# Reading a Nanobody Interface on a Probable Ferredoxin

## The starting design

What is the target? It is a probable ferredoxin from Blastopirellula, possibly one domain of the full protein. Ferredoxins are small iron-sulfur proteins that carry electrons.

Target sequence: MPNWVRVAAISEVPADGGLERVVAGRIIGLFCVDDRYFAIDGICAHQGGPVGKGGICGAIVTCPWHGWQYDVTSGKHELSEIRQQTFPVERRGDDLFVDMEERS

What is the binder? It is a nanobody, a single antibody domain that usually meets its target through three loops, CDR1, CDR2 and CDR3. Residues are numbered sequentially along each chain.

Starting nanobody sequence: QVQLQESGGGLVQPGGSLRLSCAASGSIFRILTSGWYRQTPGNQRELVATIYYGGFTEYADSLKGRFTISRENAENTVYLQMNSLKPEDTAIYYCKYVIVTEDLEYYEYWGQGTQVTVSS

In silico complex, binder last:
Amino acid sequence: MPNWVRVAAISEVPADGGLERVVAGRIIGLFCVDDRYFAIDGICAHQGGPVGKGGICGAIVTCPWHGWQYDVTSGKHELSEIRQQTFPVERRGDDLFVDMEERS
Amino acid sequence: QVQLQESGGGLVQPGGSLRLSCAASGSIFRILTSGWYRQTPGNQRELVATIYYGGFTEYADSLKGRFTISRENAENTVYLQMNSLKPEDTAIYYCKYVIVTEDLEYYEYWGQGTQVTVSS
């Protein structure tokens, strides 16, 4: 069952980085790429760094601790089979909602 | 607001074993890393072992599998099993936690240290 949660106003998401939010007991990174919005697990799968604080270039976020790079649209690490979990995002007016239901 | 309780140190003969533990309590949203460092007089603290949020572990190269880090997430407790102890393992051992709060602030906490002495 979907679990949609309001996480931010659209205006809060930086153009060149991410926005961290605590949502349903999880840390989530929110990103804007070409006027589309994406949500990934905010804790880096490598060593636990704050990927949601990372800089973004195109769709690629760089974790500030050890420089691992992830495509925010898919969660994929650029150089391995490792993935950050992703979450569906819906724009509803000026607000962003994220489906916090766990998906395979 | 976070308290660390270390235990398990003491005096041991060469070749012996000790198990250190460090329980964290207080206002904890997420533990990002936990681990162990050690320090001898006149030297800087050095890494012994770290366990990361996702369960990945890292060890100082010089320990060569003699030490094993583990954790119990339900109890917020990290353990260091030390086997085949040598006199050069004599040090004060400190646990370290890195946590994040619900306000997305990151903090390091250090234990007070526990003495491990391996007789020569």

How does the starting design sit? The model gives no trustworthy placement on the target, so no starting contact can be described. Every structure and every verdict below is computed; nothing has been measured at the bench. Each trial is compared with the parent, the best design so far.

## The CDR1 tip and the end of CDR3

Trial 1: What happens when Phe29 to Gly, in CDR1, is combined with Tyr106 to Glu, in CDR3?

Prediction: The pair is a poorer predicted binder, and the parent stays. Neither design has a dependable pose, so contacts cannot explain the result. Both mutations remove an aromatic ring, but their separate effects are unknown.

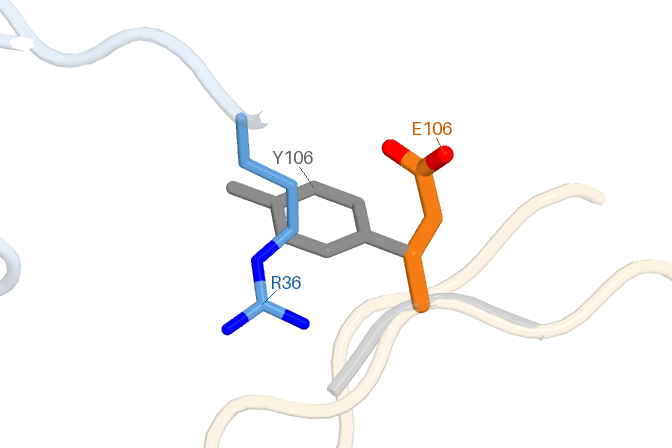
Close-up of Tyr106 to Glu, the old binder laid onto the new pose, with the old side chain gray, the new one orange and the target's Arg36 blue. These views use one predicted model apiece and draw its polar contacts as dashes; the text goes by what most predictions agree on, which may be fewer bonds.

Trial 2: What does Arg30 to Thr do in CDR1?

Prediction: This mutation is predicted to be strongly helpful, and it becomes the new parent. A reliable pose now appears, in which Thr30 lightly touches the target's Ile43. A small, uncharged side chain probably suits this nonpolar neighbor better than a long, charged one, though so slight a contact does not account for so large a gain.

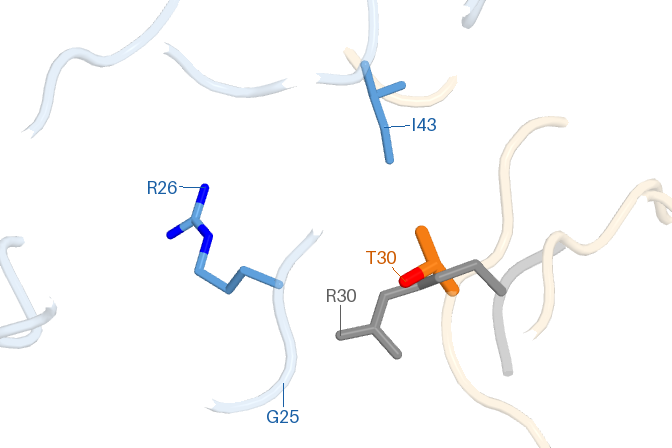
Close-up of Arg30 to Thr, with the target's Gly25, Arg26 and Ile43.

## The CDR2 tip and the CDR3 arm

Trial 3: How do Tyr53 to Leu, in CDR2, and Val100 to Leu, in CDR3, fare together?

Prediction: The pair is strongly disfavored by the calculation, and the parent stays. In the parent, Tyr53 hydrogen-bonds to the target's Asp41 and packs against Asp41 and Ile43, while Val100 packs against Ile27. The double mutant has no trustworthy pose. Leucine cannot make a side-chain hydrogen bond, which may matter at position 53, but the trial does not separate the two changes.

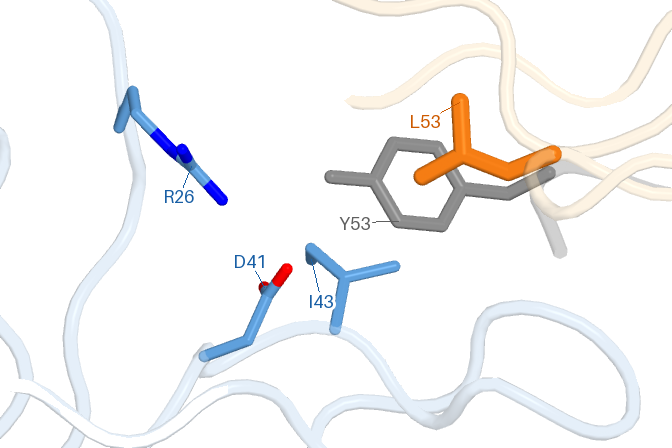
Close-up of Tyr53 to Leu, with the target's Arg26, Asp41 and Ile43.

Trial 4: What does Tyr106 to Glu do by itself in CDR3?

Prediction: It ranks far lower, so the parent is kept. Tyr106 packs against the target's Trp65, whereas Glu106 only grazes it. The likely reason is that a charged side chain without a ring is a poor partner for a large aromatic one. Here the mutation stands alone, so the loss belongs to it.

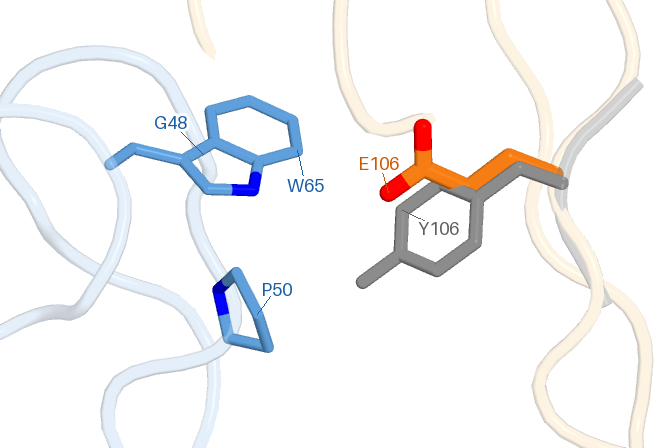
Close-up of Tyr106 to Glu, with the target's Gly48, Pro50 and Trp65.

Trial 5: Can CDR3 take Leu104 to Lys together with Tyr106 to Trp?

Prediction: The combination is predicted to be very harmful, and the parent remains. Leu104 packs against the target's Glu20, Val22 and Ile27, and Tyr106 against Trp65; the double mutant loses any dependable pose. A charged lysine probably fits poorly beside Val22 and Ile27. Whether tryptophan would serve at 106 by itself stays open.

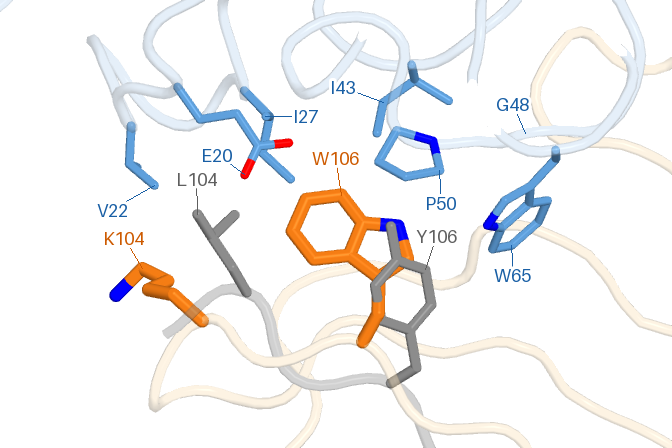
Close-up of Leu104 to Lys and Tyr106 to Trp, with the target's Glu20, Val22, Ile27, Ile43, Gly48, Pro50 and Trp65.

Trial 6: What follows from Gly54 to Thr in CDR2?

Prediction: It is a far poorer predicted binder, and the parent stays. Yet there are new contacts: Thr54 packs against the target's Ala45 and hydrogen-bonds to the backbone of His46, while the binder's Tyr106 reaches Glu20 and Pro50. In exchange, Tyr53 loses its hydrogen bond to Asp41 and its packing there. The added bulk at 54 may disturb its neighbor, Tyr53.

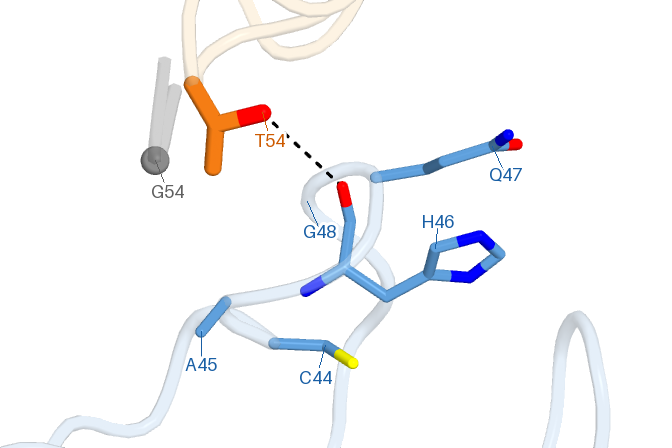
Close-up of Gly54 to Thr, with the target's Cys44, Ala45, His46, Gln47 and Gly48.

## CDR1 beside Gln47 and the middle of CDR3

Trial 7: Does size matter in CDR1 when Thr33 to Tyr is made?

Prediction: The mutation is predicted to be harmless, with a rank about equal to the parent's, so the parent stays. Thr33 and Tyr33 both make only a faint contact with the target's Gln47. The larger ring finds no extra hold, which fits the unchanged result.

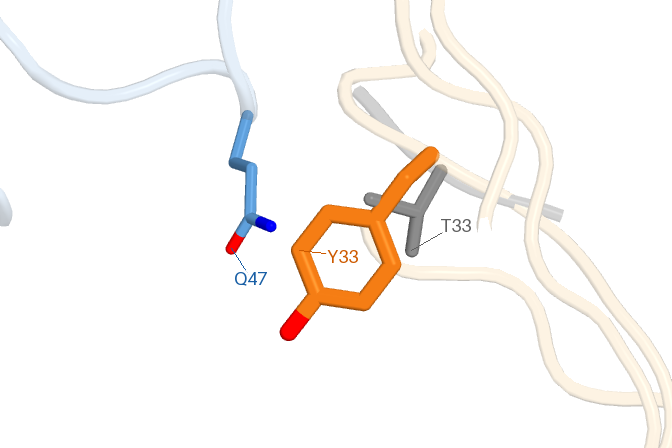
Close-up of Thr33 to Tyr, with the target's Gln47.

Trial 8: What becomes of CDR3 with Val100 to Asn and Leu104 to Phe?

Prediction: Binding is predicted to be greatly impaired, and the parent is retained. Val100's packing against the target's Ile27, and Leu104's against Glu20, Val22 and Ile27, give way to a model without a reliable pose. Polar asparagine is probably a weak match for Ile27, but the share owed to phenylalanine is unknown.

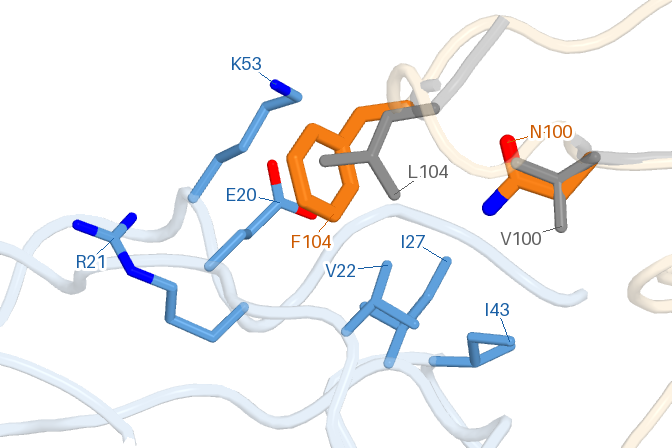
Close-up of Val100 to Asn and Leu104 to Phe, with the target's Glu20, Arg21, Val22, Ile27, Ile43 and Lys53.

Trial 9: Can Tyr53 to Ile, in CDR2, and Tyr106 to Leu, in CDR3, replace two rings with aliphatic side chains?

Prediction: The calculation strongly disfavors the pair, and the parent stays. Tyr53 had bonded to and packed against the target's Asp41, and also packed against Ile43; Tyr106 had packed against Trp65. No dependable pose remains. Isoleucine cannot replace the hydrogen bond to Asp41, a plausible part of the loss.

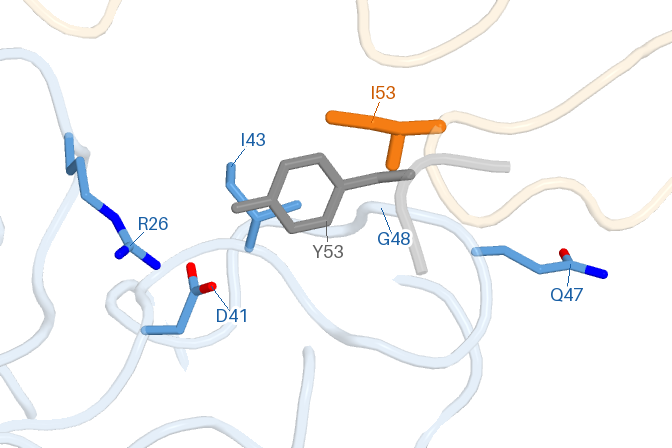
Close-up of Tyr53 to Ile, with the target's Arg26, Asp41, Ile43, Gln47 and Gly48.

Trial 10: What do Val98 to Lys and Leu104 to Ile do together in CDR3?

Prediction: The pair is a better predicted binder and becomes the new parent. Val98 had no lasting target contact; Lys98 lightly touches the target's Gln47 and Trp65. Ile104 keeps Glu20 and Val22 but gives up Ile27. Elsewhere, Thr33 now packs against Gln47, and Tyr53 gains packing on Ala45 and a backbone-to-backbone hydrogen bond with His46. These gains may explain the improvement, but neither mutation can claim it alone.

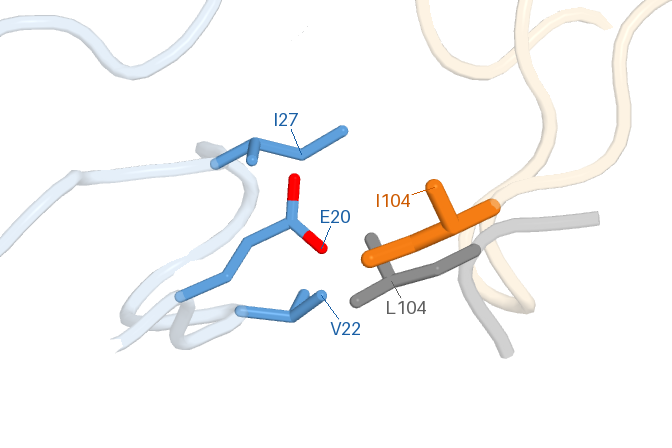
Close-up of Leu104 to Ile, with the target's Glu20, Val22 and Ile27.

## Across all three loops

Trial 11: How does the parent respond to Tyr53 to His, in CDR2, with Tyr106 to Met, in CDR3?

Prediction: The double mutant ranks far lower, and the parent stays. Tyr53 was holding the target's Asp41, Ile43, Ala45 and His46, and Tyr106 was packed on Trp65. The new model has no trustworthy pose. Methionine lacks an aromatic ring to set against Trp65, a possible factor, though the two losses cannot be told apart.

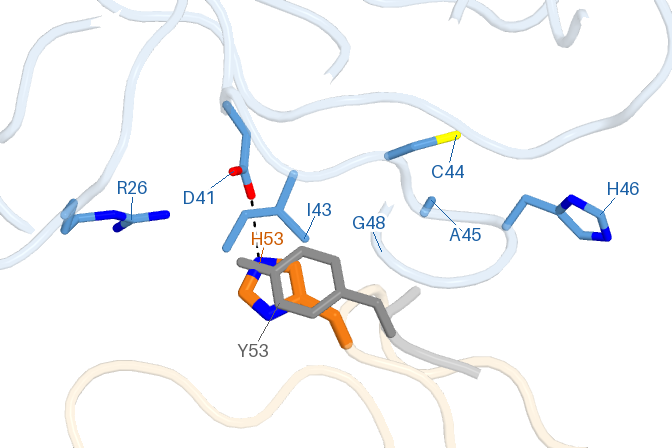
Close-up of Tyr53 to His, with the target's Arg26, Asp41, Ile43, Cys44, Ala45, His46 and Gly48.

Trial 12: What if Thr33 to Pro, in CDR1, joins Tyr106 to Ala, in CDR3?

Prediction: This is predicted to be very harmful, and the parent is kept. Thr33 packs against the target's Gln47 and Tyr106 against Trp65, but the altered design loses its reliable pose. Alanine is probably too small to fill tyrosine's place; proline's own effect is unresolved.

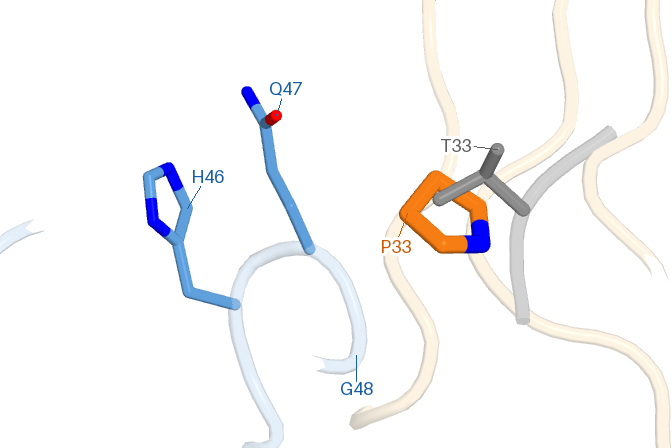
Close-up of Thr33 to Pro, with the target's His46, Gln47 and Gly48.

Trial 13: What do Ile104 to Lys and Tyr106 to Val do in CDR3?

Prediction: The pair is a far poorer predicted binder, so the parent stays. Ile104 packs against the target's Glu20 and Val22, whereas Lys104 merely brushes Val22. Val106 has no stable contact in place of tyrosine's packing on Trp65. Thr30 also lets go of Ile43, and Val100 of Ile27. Swapping a nonpolar side chain for a charged one at 104 likely contributes, but the pair is not separated.

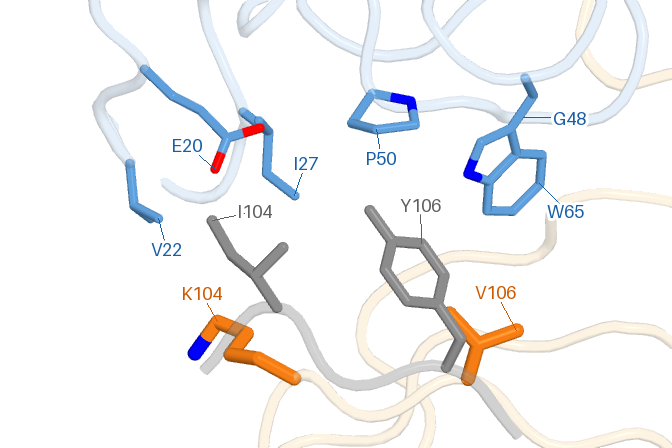
Close-up of Ile104 to Lys and Tyr106 to Val, with the target's Glu20, Val22, Ile27, Gly48, Pro50 and Trp65.

## CDR2 and its CDR1 neighbor

Trial 14: Can CDR2 accept Tyr53 to Met and Phe56 to Tyr?

Prediction: The pair is heavily disfavored by the calculation, and the parent stays. Tyr53's contacts with the target's Asp41, Ile43, Ala45 and His46 are no longer dependable, nor is Phe56's packing on Ala45, His46, Trp68 and Ile82. Methionine cannot renew the side-chain hydrogen bond to Asp41, a likely cost. The effect of the hydroxyl added at 56 is not isolated.

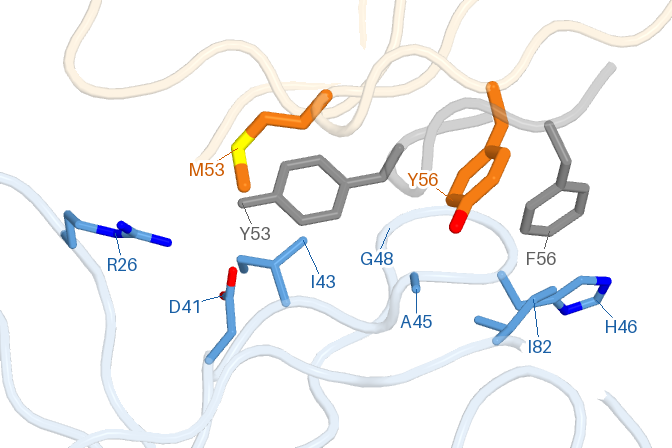
Close-up of Tyr53 to Met and Phe56 to Tyr, with the target's Arg26, Asp41, Ile43, Ala45, His46, Gly48 and Ile82.

Trial 15: What does Leu32 to Arg, in CDR1, do alongside Tyr52 to Phe, in CDR2?

Prediction: Together they are predicted to improve binding, and the result is the new parent. Leu32 packed against the target's Ile43 and Gly48; Arg32 hydrogen-bonds to the backbone of Gln47 and packs against Gly48 and Trp65. Phe52 keeps tyrosine's packing on His46 and Gln47, and Ile104 now also packs on Ile27. Arginine's longer, polar side chain may add the useful contact, though credit stays shared.

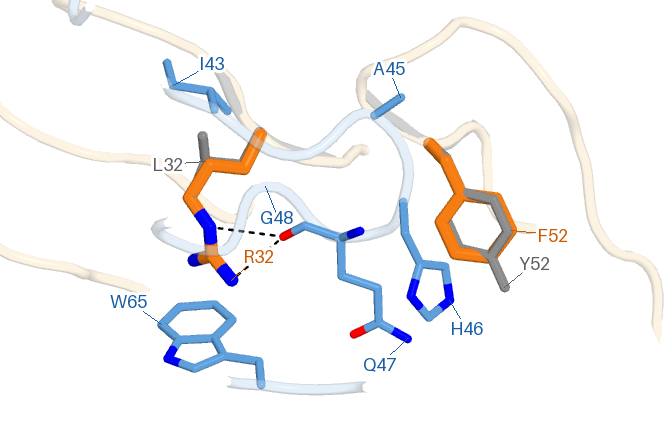
Close-up of Leu32 to Arg and Tyr52 to Phe, with the target's Ile43, Ala45, His46, Gln47, Gly48 and Trp65.

Trial 16: What do Tyr53 to His and Gly54 to Ala do side by side in CDR2?

Prediction: They are predicted to be very harmful, and the parent remains. His53 keeps the hydrogen bond to the target's Asp41 and the packing on Ile43, but loses its packing on Asp41 and Ala45 and its backbone hydrogen bonds with Ala45 and His46. Ala54 packs against Ala45 where Gly54 had made a backbone hydrogen bond. Phe56 also drops Ala45, His46 and Trp68. Keeping the Asp41 bond is evidently not enough in this pairing.

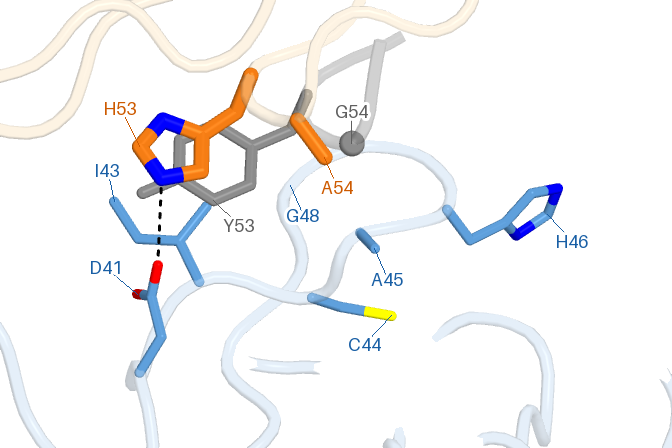
Close-up of Tyr53 to His and Gly54 to Ala, with the target's Asp41, Ile43, Cys44, Ala45, His46 and Gly48.

Trial 17: How much does the ring matter when Phe56 to Leu is made in CDR2?

Prediction: The change is predicted to be harmless, ranking about level with the parent, which is kept. Leu56 still packs on the target's Trp68 and Ile82 but leaves Ala45 and His46, and Tyr53 loses its backbone hydrogen bond with Ala45. Leucine is also nonpolar, which may be why the lost contacts cost little.

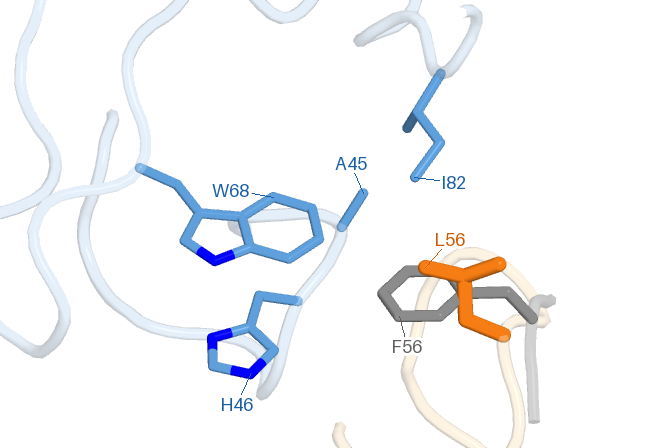
Close-up of Phe56 to Leu, with the target's Ala45, His46, Trp68 and Ile82.

## What this target wants from a binder

Which design ends up best? It is the parent set in trial 15, carrying Arg30 to Thr, Leu32 to Arg, Tyr52 to Phe, Val98 to Lys and Leu104 to Ile. It is a far better predicted binder than the start, with a confident modelled pose.

Final nanobody sequence: QVQLQESGGGLVQPGGSLRLSCAASGSIFTIRTSGWYRQTPGNQRELVATIFYGGFTEYADSLKGRFTISRENAENTVYLQMNSLKPEDTAIYYCKYKIVTEDIEYYEYWGQGTQVTVSS

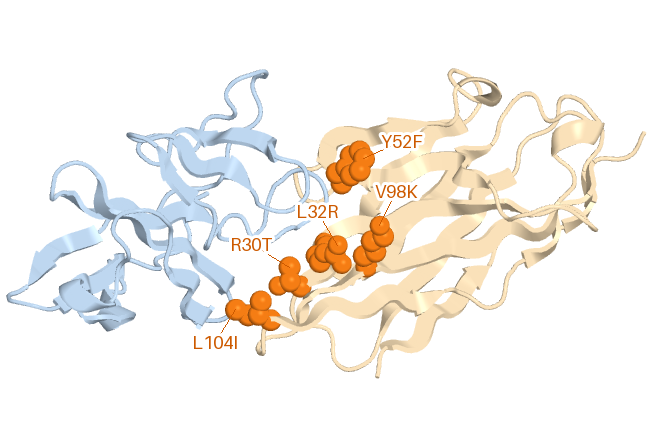
The whole final complex, with the target pale blue, the binder pale orange and the side chains that differ from the start shown as orange spheres.

Which positions carry the interface? In CDR2, the predictions favor Tyr53, which meets the target's Asp41, Ile43, Ala45 and His46. Leucine, isoleucine, methionine and histidine all accompany large losses there, though always with a second mutation. They also favor glycine at 54: threonine alone is strongly disfavored, and alanine fails in a pair. Position 56 seems to need a nonpolar side chain, with phenylalanine and leucine about equal.

In CDR3, the predictions favor tyrosine at 106 against Trp65. Glutamate is clearly harmful alone, while the other replacements were tested only in pairs. A branched or similar aliphatic side chain, isoleucine or leucine, suits 104 near Glu20, Val22 and Ile27; lysine appears in two strongly disfavored pairs. Valine at 100 fits beside Ile27, with its replacements untested alone.

In CDR1, a small, uncharged threonine at 30 is strongly favored over arginine. Arginine at 32 looks useful near Gln47 and Trp65, but its gain is shared with Phe52. Position 33 tolerates threonine or tyrosine. What should be avoided, on these predictions, is charge at 104 or 106, bulk at 54, and giving up the tyrosine at 53.